Mutations in a minibinder designed against a MarR family regulator

The target is a MarR family transcriptional regulator from Pseudomonas.

Target sequence: MIDSPTYMNLRLSHVREFFMRNLRPALNRYNVTEQQWRVIHALSHHGPMEFSQLAHQCCIIKASFSSILVRMESAGYISRKKSSSDRRRIIIALKKPGADLFLQLSNDMAINQRELKESLGDDRWSSLLLLIDELDRLVLPLESIVPSDSHP

Starting minibinder: MDDSRRRLIIARIVNLMAALVGPGGEDGPEFRRRLRKALERRSDEEVRKIYRLLVEIVEILLELLSQ

Structure prediction before any mutation:
């Protein structure tokens, strides 16, 4: 039962580290931070977004967000342009190097996901994806807490 | 369900979600705050369903670690 505080905390930390073990090496290989990955992922799935909408989607505090985008723009991953209809609004879009990076990281992660699927078995993997999908529908609306759906 | 029970279930959901998918660093507290706020808007039935789904997900993931 996961309600046991001691057992749950220890086991959850192992589960989280198992997933971070796959994500962290991939991010390090491309010199990308977790925050930058969240931006690339959000833009890849939702397309161009206004600054505040993107910060919200990525769950990045506003104090940090402008500097993150400046660094990503300097690296060539994104563009920032004032909206033609409202010049107070800054529209963020993924550039080709950012789209290429998304594909490279996604491919590396999919290899690790395949290993997880094989370890868990097809039936339990399918059950897991369905439960995650249902959970996302319950929590997803305009107040999305978890950045975009990352399962295929 | 009474208010104490509801707050406890919401706290458990927030803790589980933060542990599994929460961002690190200074974004962590903001993630927890937004999730709690979103859950507080839900009905008792929705909160219980979210918690049950999350528990089932975690149980499947813990089976993976047992192998």
């Amino acid at each position: 039962m996961i309600d046991s505080p001691t057992y749950m905390n220890l086991r959850l930390s192992h589960v989280r580290e198992f997933f971070m073990r796959n994500l962290r090496p991939a991010l390090n290989r491309y010199n990308v931070t977790e925050q930058q990955w969240r931006v690339i992922h959000a833009l890849s799935h939702h397309g161009p977004m206004e600054f505040s909408q993107l910060a919200h989607q990525c769950c990045i505090i506003k104090a940090s967000f402008s500097s993150i985008l400046v660094r990503m723009e300097s690296a060539g991953y994104i563009s920032r342009k004032k909206s033609s209809s409202d010049r107070r609004r800054i529209i963020i879009a993924l550039k080709k190097p950012g789209a290429d990076l998304f594909l490279q990281l996604s491919n590396d992660m999919a290899i690790n996901q395949r290993e997880l699927k094989e370890s868990l078995g097809d039936d339990r993997w399918s059950s897991l994806l369905l439960l995650i999908d249902e959970l996302d529908r319950l929590v997803l609306p305009l107040e999305s807490i978890v950045p975009s759906d990352s399962h295929p | 369900m009474d208010d104490s029970r509801r707050r406890l279930i919401i706290a458990r959901i927030v803790n589980l979600m933060a542990a599994l998918v929460g961002p690190g660093g200074e974004d962590g507290p903001e993630f927890r705050r937004r999730l709690r706020k979103a859950l507080e808007r839900r009905s008792d039935e929705e909160v219980r369903k979210i918690y049950r789904l999350l528990v089932e997900i975690v149980e499947i993931l813990l089976e993976l670690l047992s192998q």

Every structure and every verdict on binding here comes from a prediction of the interface, not from measurement.

1. With p.Met17Arg/p.Leu53Trp, the modelled interface deteriorates, and the starting design stays. Binder Met17 only grazes target Leu135, whereas arginine rests against it and forms a salt bridge with target Asp136. Binder Leu53 lies against target Glu134 and Leu135, but tryptophan meets Leu131 instead. The binder also adopts a different pose, suggesting that the original arrangement may not accommodate the larger side chains.

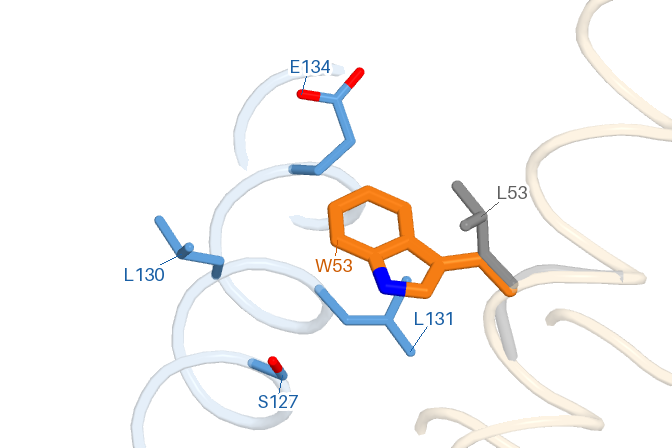
The p.Leu53Trp site near target Leu131 and Glu134, with the old binder laid onto the new pose, the old side chain gray, the new one orange and target residues blue. Only one of the repeated predictions is pictured each time, with dashes for its possible hydrogen bonds; some don't hold up in repeat predictions, and the text doesn't count them.

2. The calculation disfavors p.Leu20Asp/p.Glu26Phe/p.Arg34Glu. In the starting binder, Leu20 sits against target Leu12 and Val15, Glu26 contacts target Ile61 and Ser64, and Arg34 hydrogen-bonds to target His56. The variant cannot be placed reliably, so its contacts are unknown. Burying a carboxylate among nonpolar side chains is a plausible cost, though either accompanying mutation could contribute.

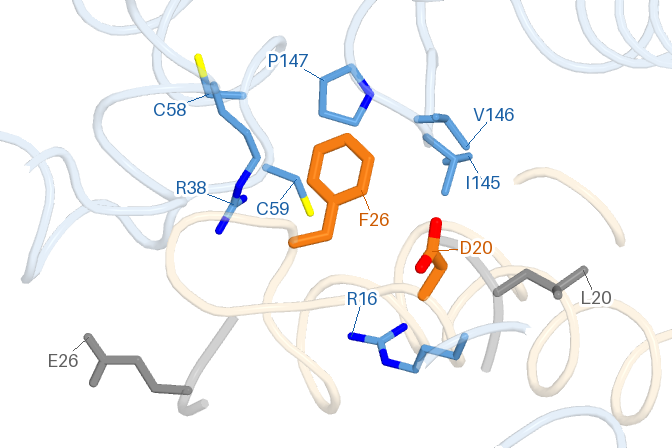
The p.Glu26Phe and p.Leu20Asp sites, with the variant laid onto the earlier pose, near target Arg16, Arg38 and Cys59.

3. The variant p.Ala38Val/p.Lys49Tyr is favored and becomes the best design so far. In binder helix 2, Val38 just reaches target Val139, where alanine has no steady contact. In helix 3, Tyr49 exchanges lysine's salt bridge with target Glu134 for a hydrogen bond and packing, while staying against target Leu138. The ring may suit this mixed surface by offering a broad face with a polar tip. Elsewhere, binder Leu65 gains target Phe18, and binder Ile50 loses target Leu135.

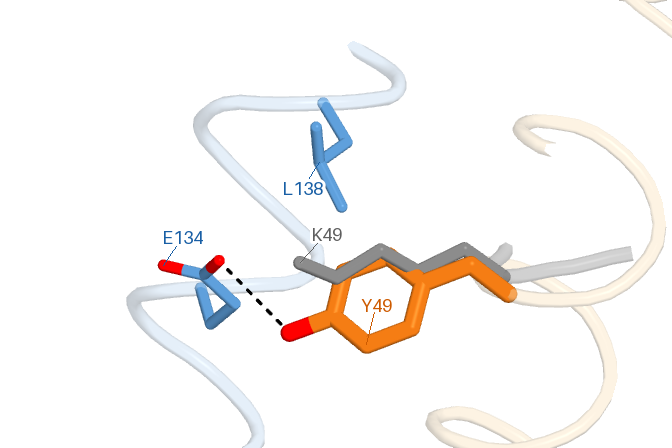
The p.Lys49Tyr site beside target Glu134 and Leu138.

4. Introducing p.Gly22Asn/p.Arg34Gln/p.Ile50Tyr makes the modelled interface deteriorate sharply. Beforehand, the binder's loop residue Gly22 makes a backbone hydrogen bond to target Arg16, Arg34 engages target His56, and Ile50 nestles against target Leu138 and Val139. No dependable pose emerges for the variant. The loop may need glycine's conformational freedom, or tyrosine may crowd the isoleucine site, but these possibilities cannot be separated.

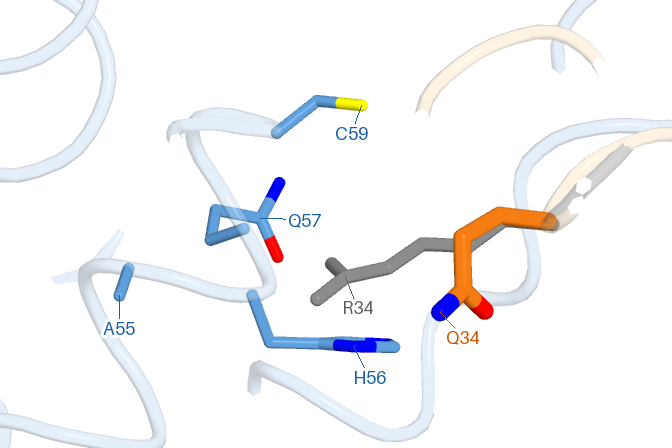
The p.Arg34Gln site, with the variant superimposed on the earlier pose, near target Ala55, His56 and Cys59.

5. The modelled interface improves with p.Val21Ala/p.Glu30Leu/p.Leu62Ile, and all three mutations are carried forward. Binder Leu30, in helix 2, keeps glutamate's contacts with target Cys59 and Ile61 and adds Ile60. A hydrocarbon side chain probably suits this nonpolar target loop better than a charged one. Binder Ile62 stays against target Arg11 while exchanging Val15 for Met8, and binder Ala21 brushes target Arg16, where valine has no steady partner. No single mutation can be credited.

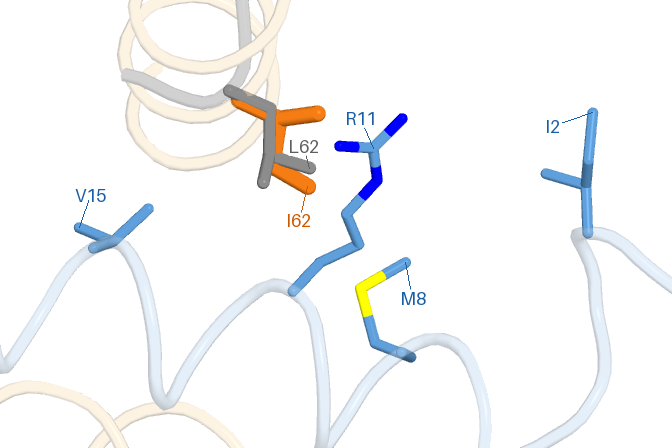
The p.Leu62Ile site among target Met8, Arg11 and Val15.

6. The pair p.Asp27Ala/p.Ile60Leu is strongly disfavored. Binder Asp27, in helix 2, forms a salt bridge with target Arg38, hydrogen-bonds to target Gln35 and the Ile61 backbone, and lies against target Cys59 and Ile60. Alanine retains only a faint touch on Cys59. At binder position 60, leucine keeps target Leu128 but loses Leu120. Removal of the polar network seems the likelier cause, and a new hydrogen bond from binder Gln67 to target Ser119 does not compensate.

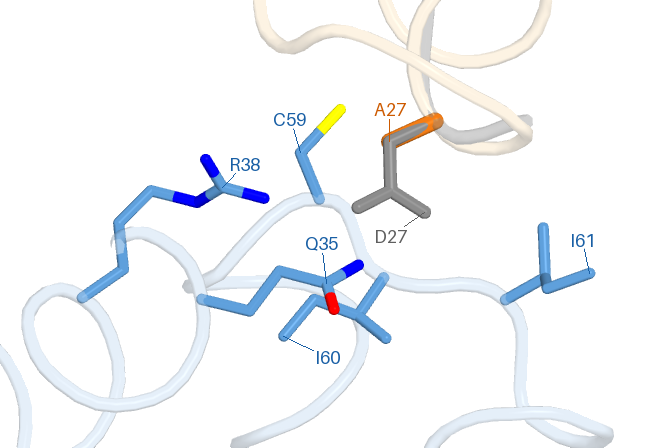
The p.Asp27Ala site with target Gln35, Arg38 and Cys59 through Ile61.

7. A large deterioration of the modelled interface follows p.Asp27Ser/p.Arg34Gln/p.Ile57Thr. Binder Ser27 hydrogen-bonds to the backbone of target Cys59 but loses aspartate's links to Gln35, Arg38 and Ile61. In helix 3, binder Ile57 fits among target Leu128, Leu131, Ile132 and Leu135, whereas the smaller, more polar threonine reaches only Leu135. Binder Gln34 preserves the bonds to target His56, so the losses at positions 27 and 57 probably matter more.

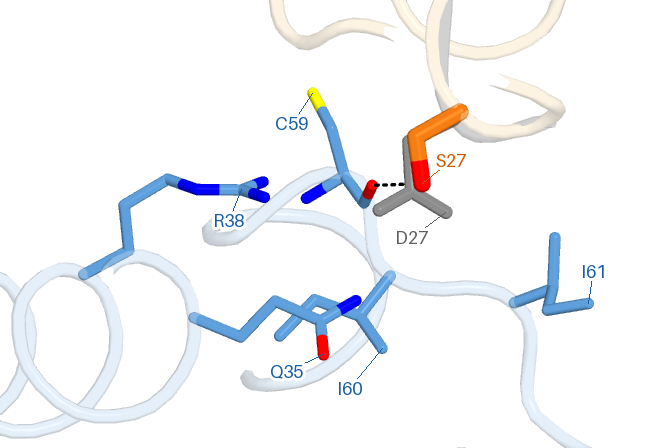
The p.Asp27Ser site with target Gln35, Arg38, Cys59 and Ile61.

8. With p.Val58Ala/p.Ser66Asp, the modelled interface is about as good as before, and the variant is not kept. Binder Ala58 maintains valine's contact with target Leu12 and adds Met8. Binder Asp66 forms a salt bridge with target Arg11, which serine scarcely reaches. Binder helix 1 gains contacts with target Pro5 and Asn9, while its Ala19 loses a backbone hydrogen bond to target Arg16. Gains and losses may simply balance.

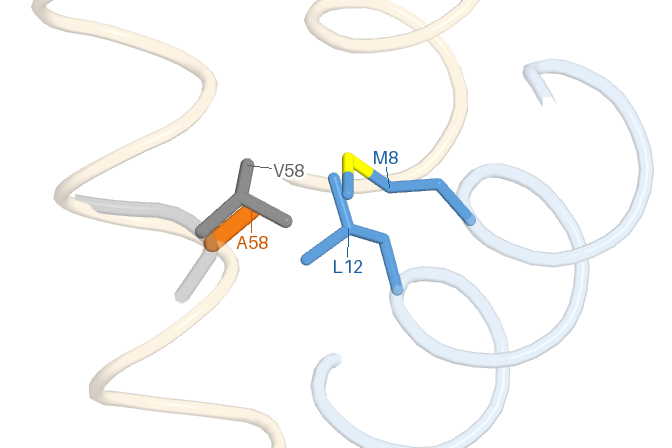
The p.Val58Ala site beside target Met8 and Leu12.

9. The calculation is essentially indifferent to p.Arg34Gln/p.Leu61Phe/p.Ile62Leu, so the best design so far stands. Binder Gln34 reproduces arginine's hydrogen bonds to target His56, suggesting that a positive charge is dispensable there. Binder Phe61 keeps leucine's contacts with target Val15 and Phe19 and adds Leu128. Binder Leu62, like isoleucine, meets target Met8 and Arg11, and adds a backbone hydrogen bond to the latter.

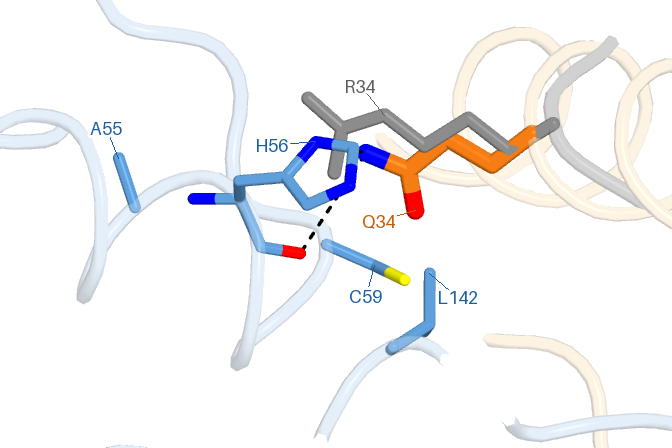
The p.Arg34Gln site with target Ala55, His56, Cys59 and Leu142.

10. Under p.Ala19Asp/p.Glu26Tyr/p.Ile62Val, the modelled interface deteriorates. Binder Asp19 remains against target Leu12 but lacks alanine's backbone hydrogen bond to target Arg16. Binder Tyr26 gives up target Ile61 without finding a steady replacement, and the shorter Val62 keeps target Arg11 but loses Met8. Hydrogen bonds from binder Gly22 to target Arg16 and binder Asp27 to target Gln35 also disappear, so the disturbance appears to spread around the binder's loop.

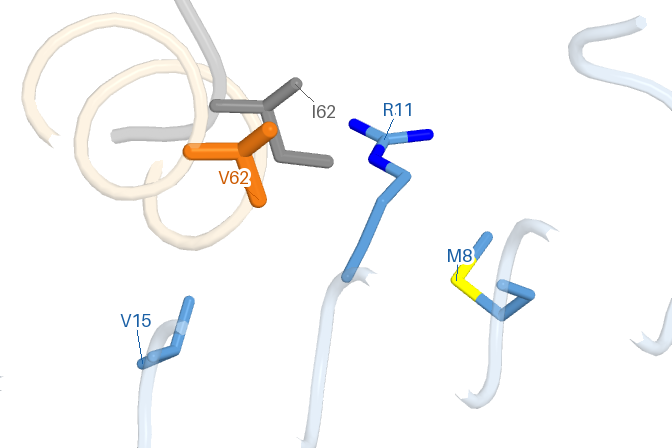
The p.Ile62Val site among target Met8, Arg11 and Val15.

11. The combination p.Glu26Tyr/p.Asp27Glu/p.Glu63Ala is heavily disfavored by the calculation. Binder Glu27 keeps the charge and the hydrogen bond to target Gln35, yet loses the links to target Arg38 and the Ile61 backbone, suggesting that side-chain length matters. Binder Tyr26 lies against target Arg38 and Cys59 instead of Ile61, and might itself interfere. In helix 3, binder Ala63 cannot replace glutamate's salt bridge with target Arg124.

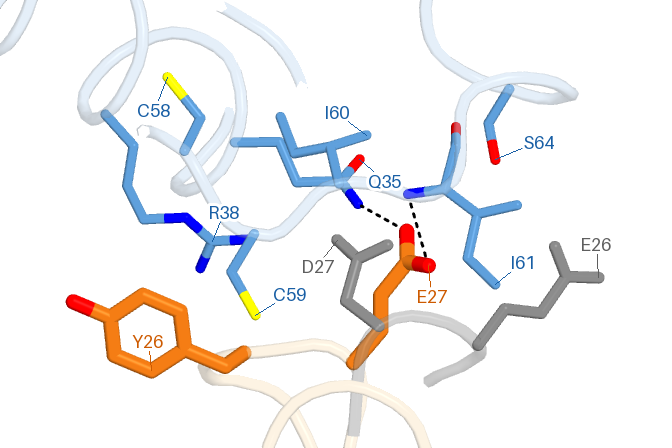
The p.Asp27Glu and p.Glu26Tyr sites near target Gln35, Arg38, Cys59 and Ile61.

12. The modelled interface deteriorates with p.Ala19Glu/p.Tyr49Lys/p.Glu63Ala. Binder Glu19 touches target Leu12 but, like aspartate, lacks the backbone bond to target Arg16. Binder Lys49 restores the salt bridge with target Glu134 and still contacts Leu138, while binder Ala63 forfeits the one with target Arg124. An acid may be poorly suited beside target Leu12, although any of the three mutations could carry the cost.

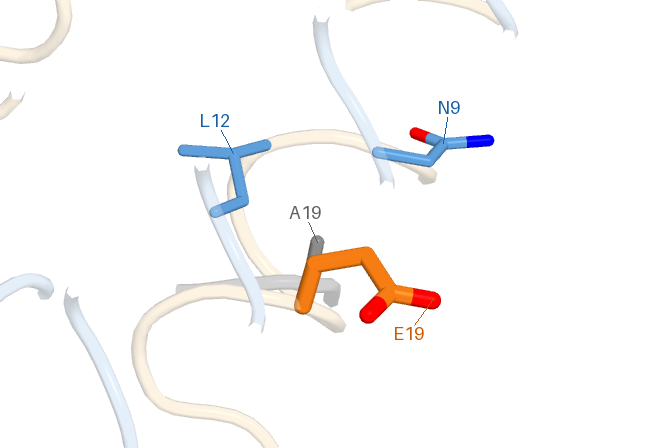
The p.Ala19Glu site beside target Asn9 and Leu12.

13. The calculation strongly disfavors p.Leu20Trp/p.Arg42Asp/p.Leu65Gln. In the best design so far, binder Leu20 and Leu65 both press on target Val15, and binder Arg42 hydrogen-bonds to the backbone of target Leu138. The variant's placement is too uncertain to interpret. On chemical grounds, tryptophan may be too bulky, aspartate cannot donate arginine's hydrogen bond, and glutamine brings polarity to a nonpolar contact.

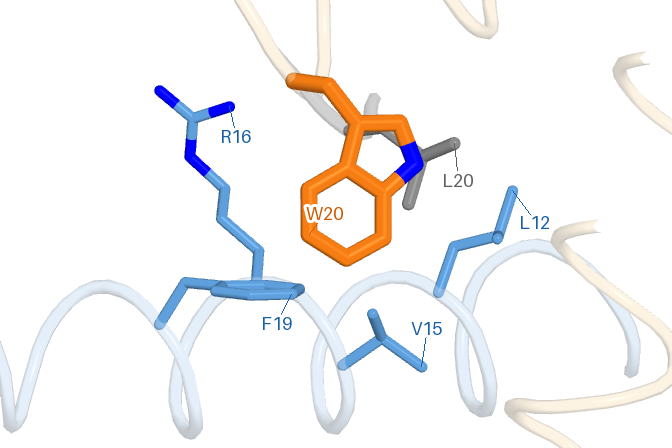
The p.Leu20Trp site, with the variant laid onto the earlier pose, among target Leu12, Val15, Arg16 and Phe19.

14. With p.Arg42Lys/p.Val55Ile/p.Val58Ala, the modelled interface improves, giving a new best design so far. Binder Lys42 preserves the hydrogen bond to the target Leu138 backbone. Binder Ile55 lightly touches target Met8, where valine has no steady contact, and Ala58 stays on target Leu12. Binder Arg12, Leu16 and Ile62 gain contacts with target Pro5, Asn9 and Leu12, respectively, although binder Ala19 loses its bond to target Arg16 and binder Leu65 leaves target His14. The smaller Ala58 may let this target helix settle closer, but it brings no net gain in variant 8, so its companions probably matter.

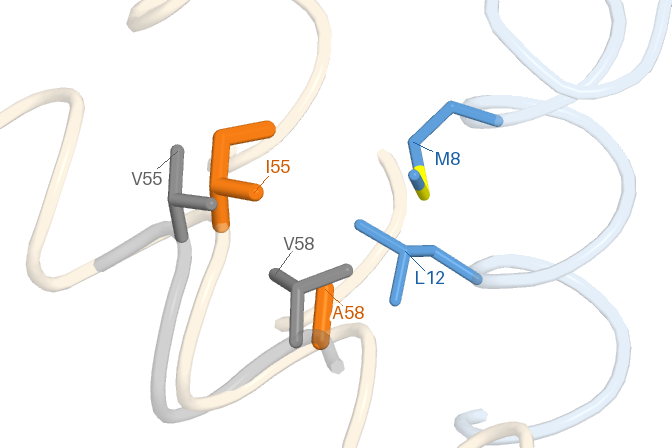
The p.Val58Ala and p.Val55Ile sites beside target Met8 and Leu12.

15. The variant p.Ala18Arg/p.Leu20Lys/p.Leu54Met is disfavored by a wide margin. Before mutation, binder Ala18 skims target Arg16, Leu20 covers target Leu12 and Val15, and Leu54 meets target Leu135. No trustworthy pose is available afterward. New positive charges may be repelled by target Arg16, and the result agrees with variants 2 and 13 in suggesting that binder position 20 needs a moderately sized nonpolar residue.

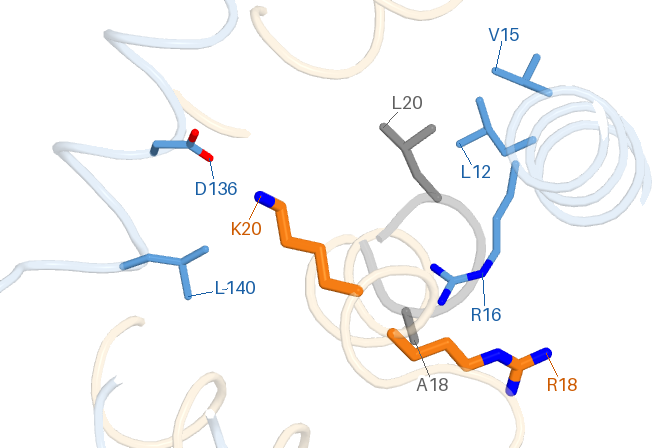
The p.Leu20Lys and p.Ala18Arg sites, with the variant superimposed on the earlier pose, near target Leu12, Val15 and Arg16.

16. The modelled interface holds roughly level with p.Leu16Ala/p.Arg34Gln/p.Glu56Gln, which is not carried forward. Binder Ala16 only grazes target Met8, Asn9 and Leu12, where leucine packs and makes a backbone hydrogen bond to Asn9. Binder Gln34 still engages target His56, and Gln56 keeps glutamate's contact with target Leu131. Firmer contact between binder Ile55 and target Met8 may compensate, but the contacts do not fully explain this tolerance.

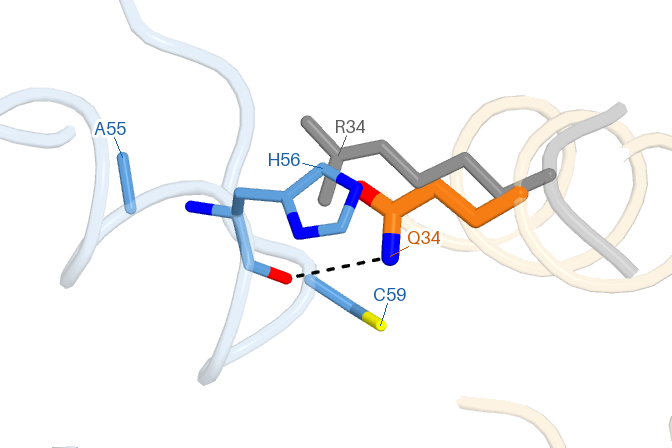
The p.Arg34Gln site with target Ala55, His56 and Cys59.

17. The calculation disfavors p.Ala18Trp/p.Gly22Asp/p.Leu65Trp. Binder Trp18, like alanine, hardly meets target Arg16, while Trp65 keeps target Val15 and Phe18 and adds Leu116. Binder Asp22 loses glycine's backbone hydrogen bond to target Arg16, and the corresponding bond from binder Leu20 also goes. Disruption of the loop plausibly outweighs the added packing, consistent with variant 4.

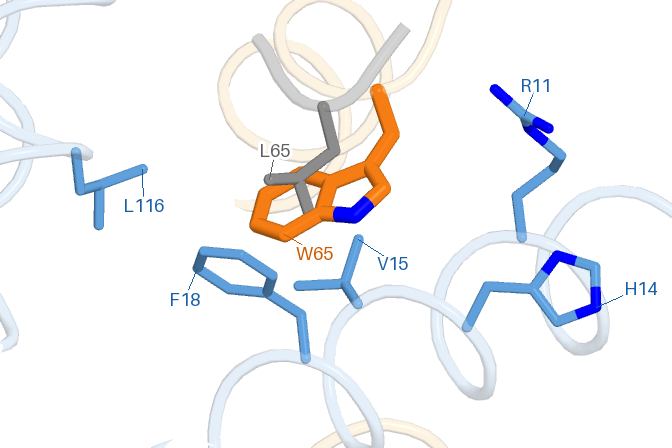
The p.Leu65Trp site among target His14, Val15, Phe18 and Leu116.

The best design overall is variant 14, which combines p.Val21Ala/p.Glu30Leu/p.Ala38Val/p.Arg42Lys/p.Lys49Tyr/p.Val55Ile/p.Val58Ala/p.Leu62Ile. The calculation strongly favors it over the start and predicts its interface with confidence.

Final sequence: MDDSRRRLIIARIVNLMAALAGPGGEDGPLFRRRLRKVLERKSDEEVRYIYRLLIEIAEILIELLSQ

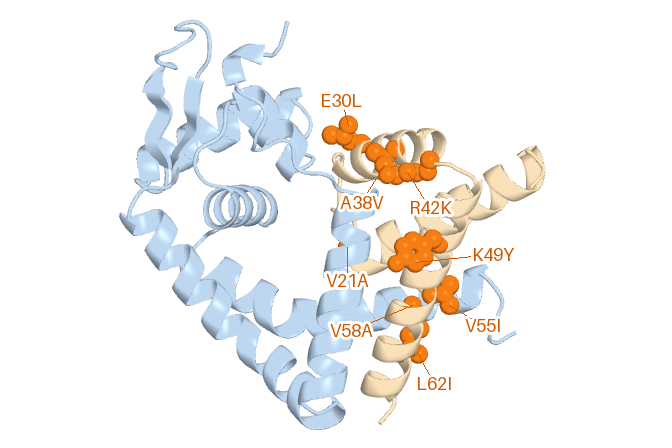
The whole final complex, with the target pale blue, the binder pale orange and side chains that differ from the start as orange spheres.

For this target, the predictions favor broad nonpolar packing. Binder Leu20, Ala58, Leu61, Ile62 and Leu65 cover the target helix bearing Leu12, Val15, Phe18 and Phe19. Binder Tyr49, Ile50 and Ile57 line the target surface from Leu128 to Val139, and binder Leu30 lies against the target loop from Cys59 to Ile61.

The favored polar contacts are more specific: aspartate at binder position 27 for target Gln35, Arg38 and the Ile61 backbone, and glycine at binder position 22 for backbone bonding to target Arg16. Hydrogen-bond donors appear sufficient at binder position 34 (arginine or glutamine, facing target His56) and position 42 (arginine or lysine, facing target Leu138).

Because mutations come in groups, individual preferences remain inferences. Within that limit, the predictions argue against replacing binder Asp27, even with glutamate, or Gly22. They also disfavor variants with charge or great bulk at binder position 20, acids at 19, aromatics at 26, threonine at 57 or alanine at 63.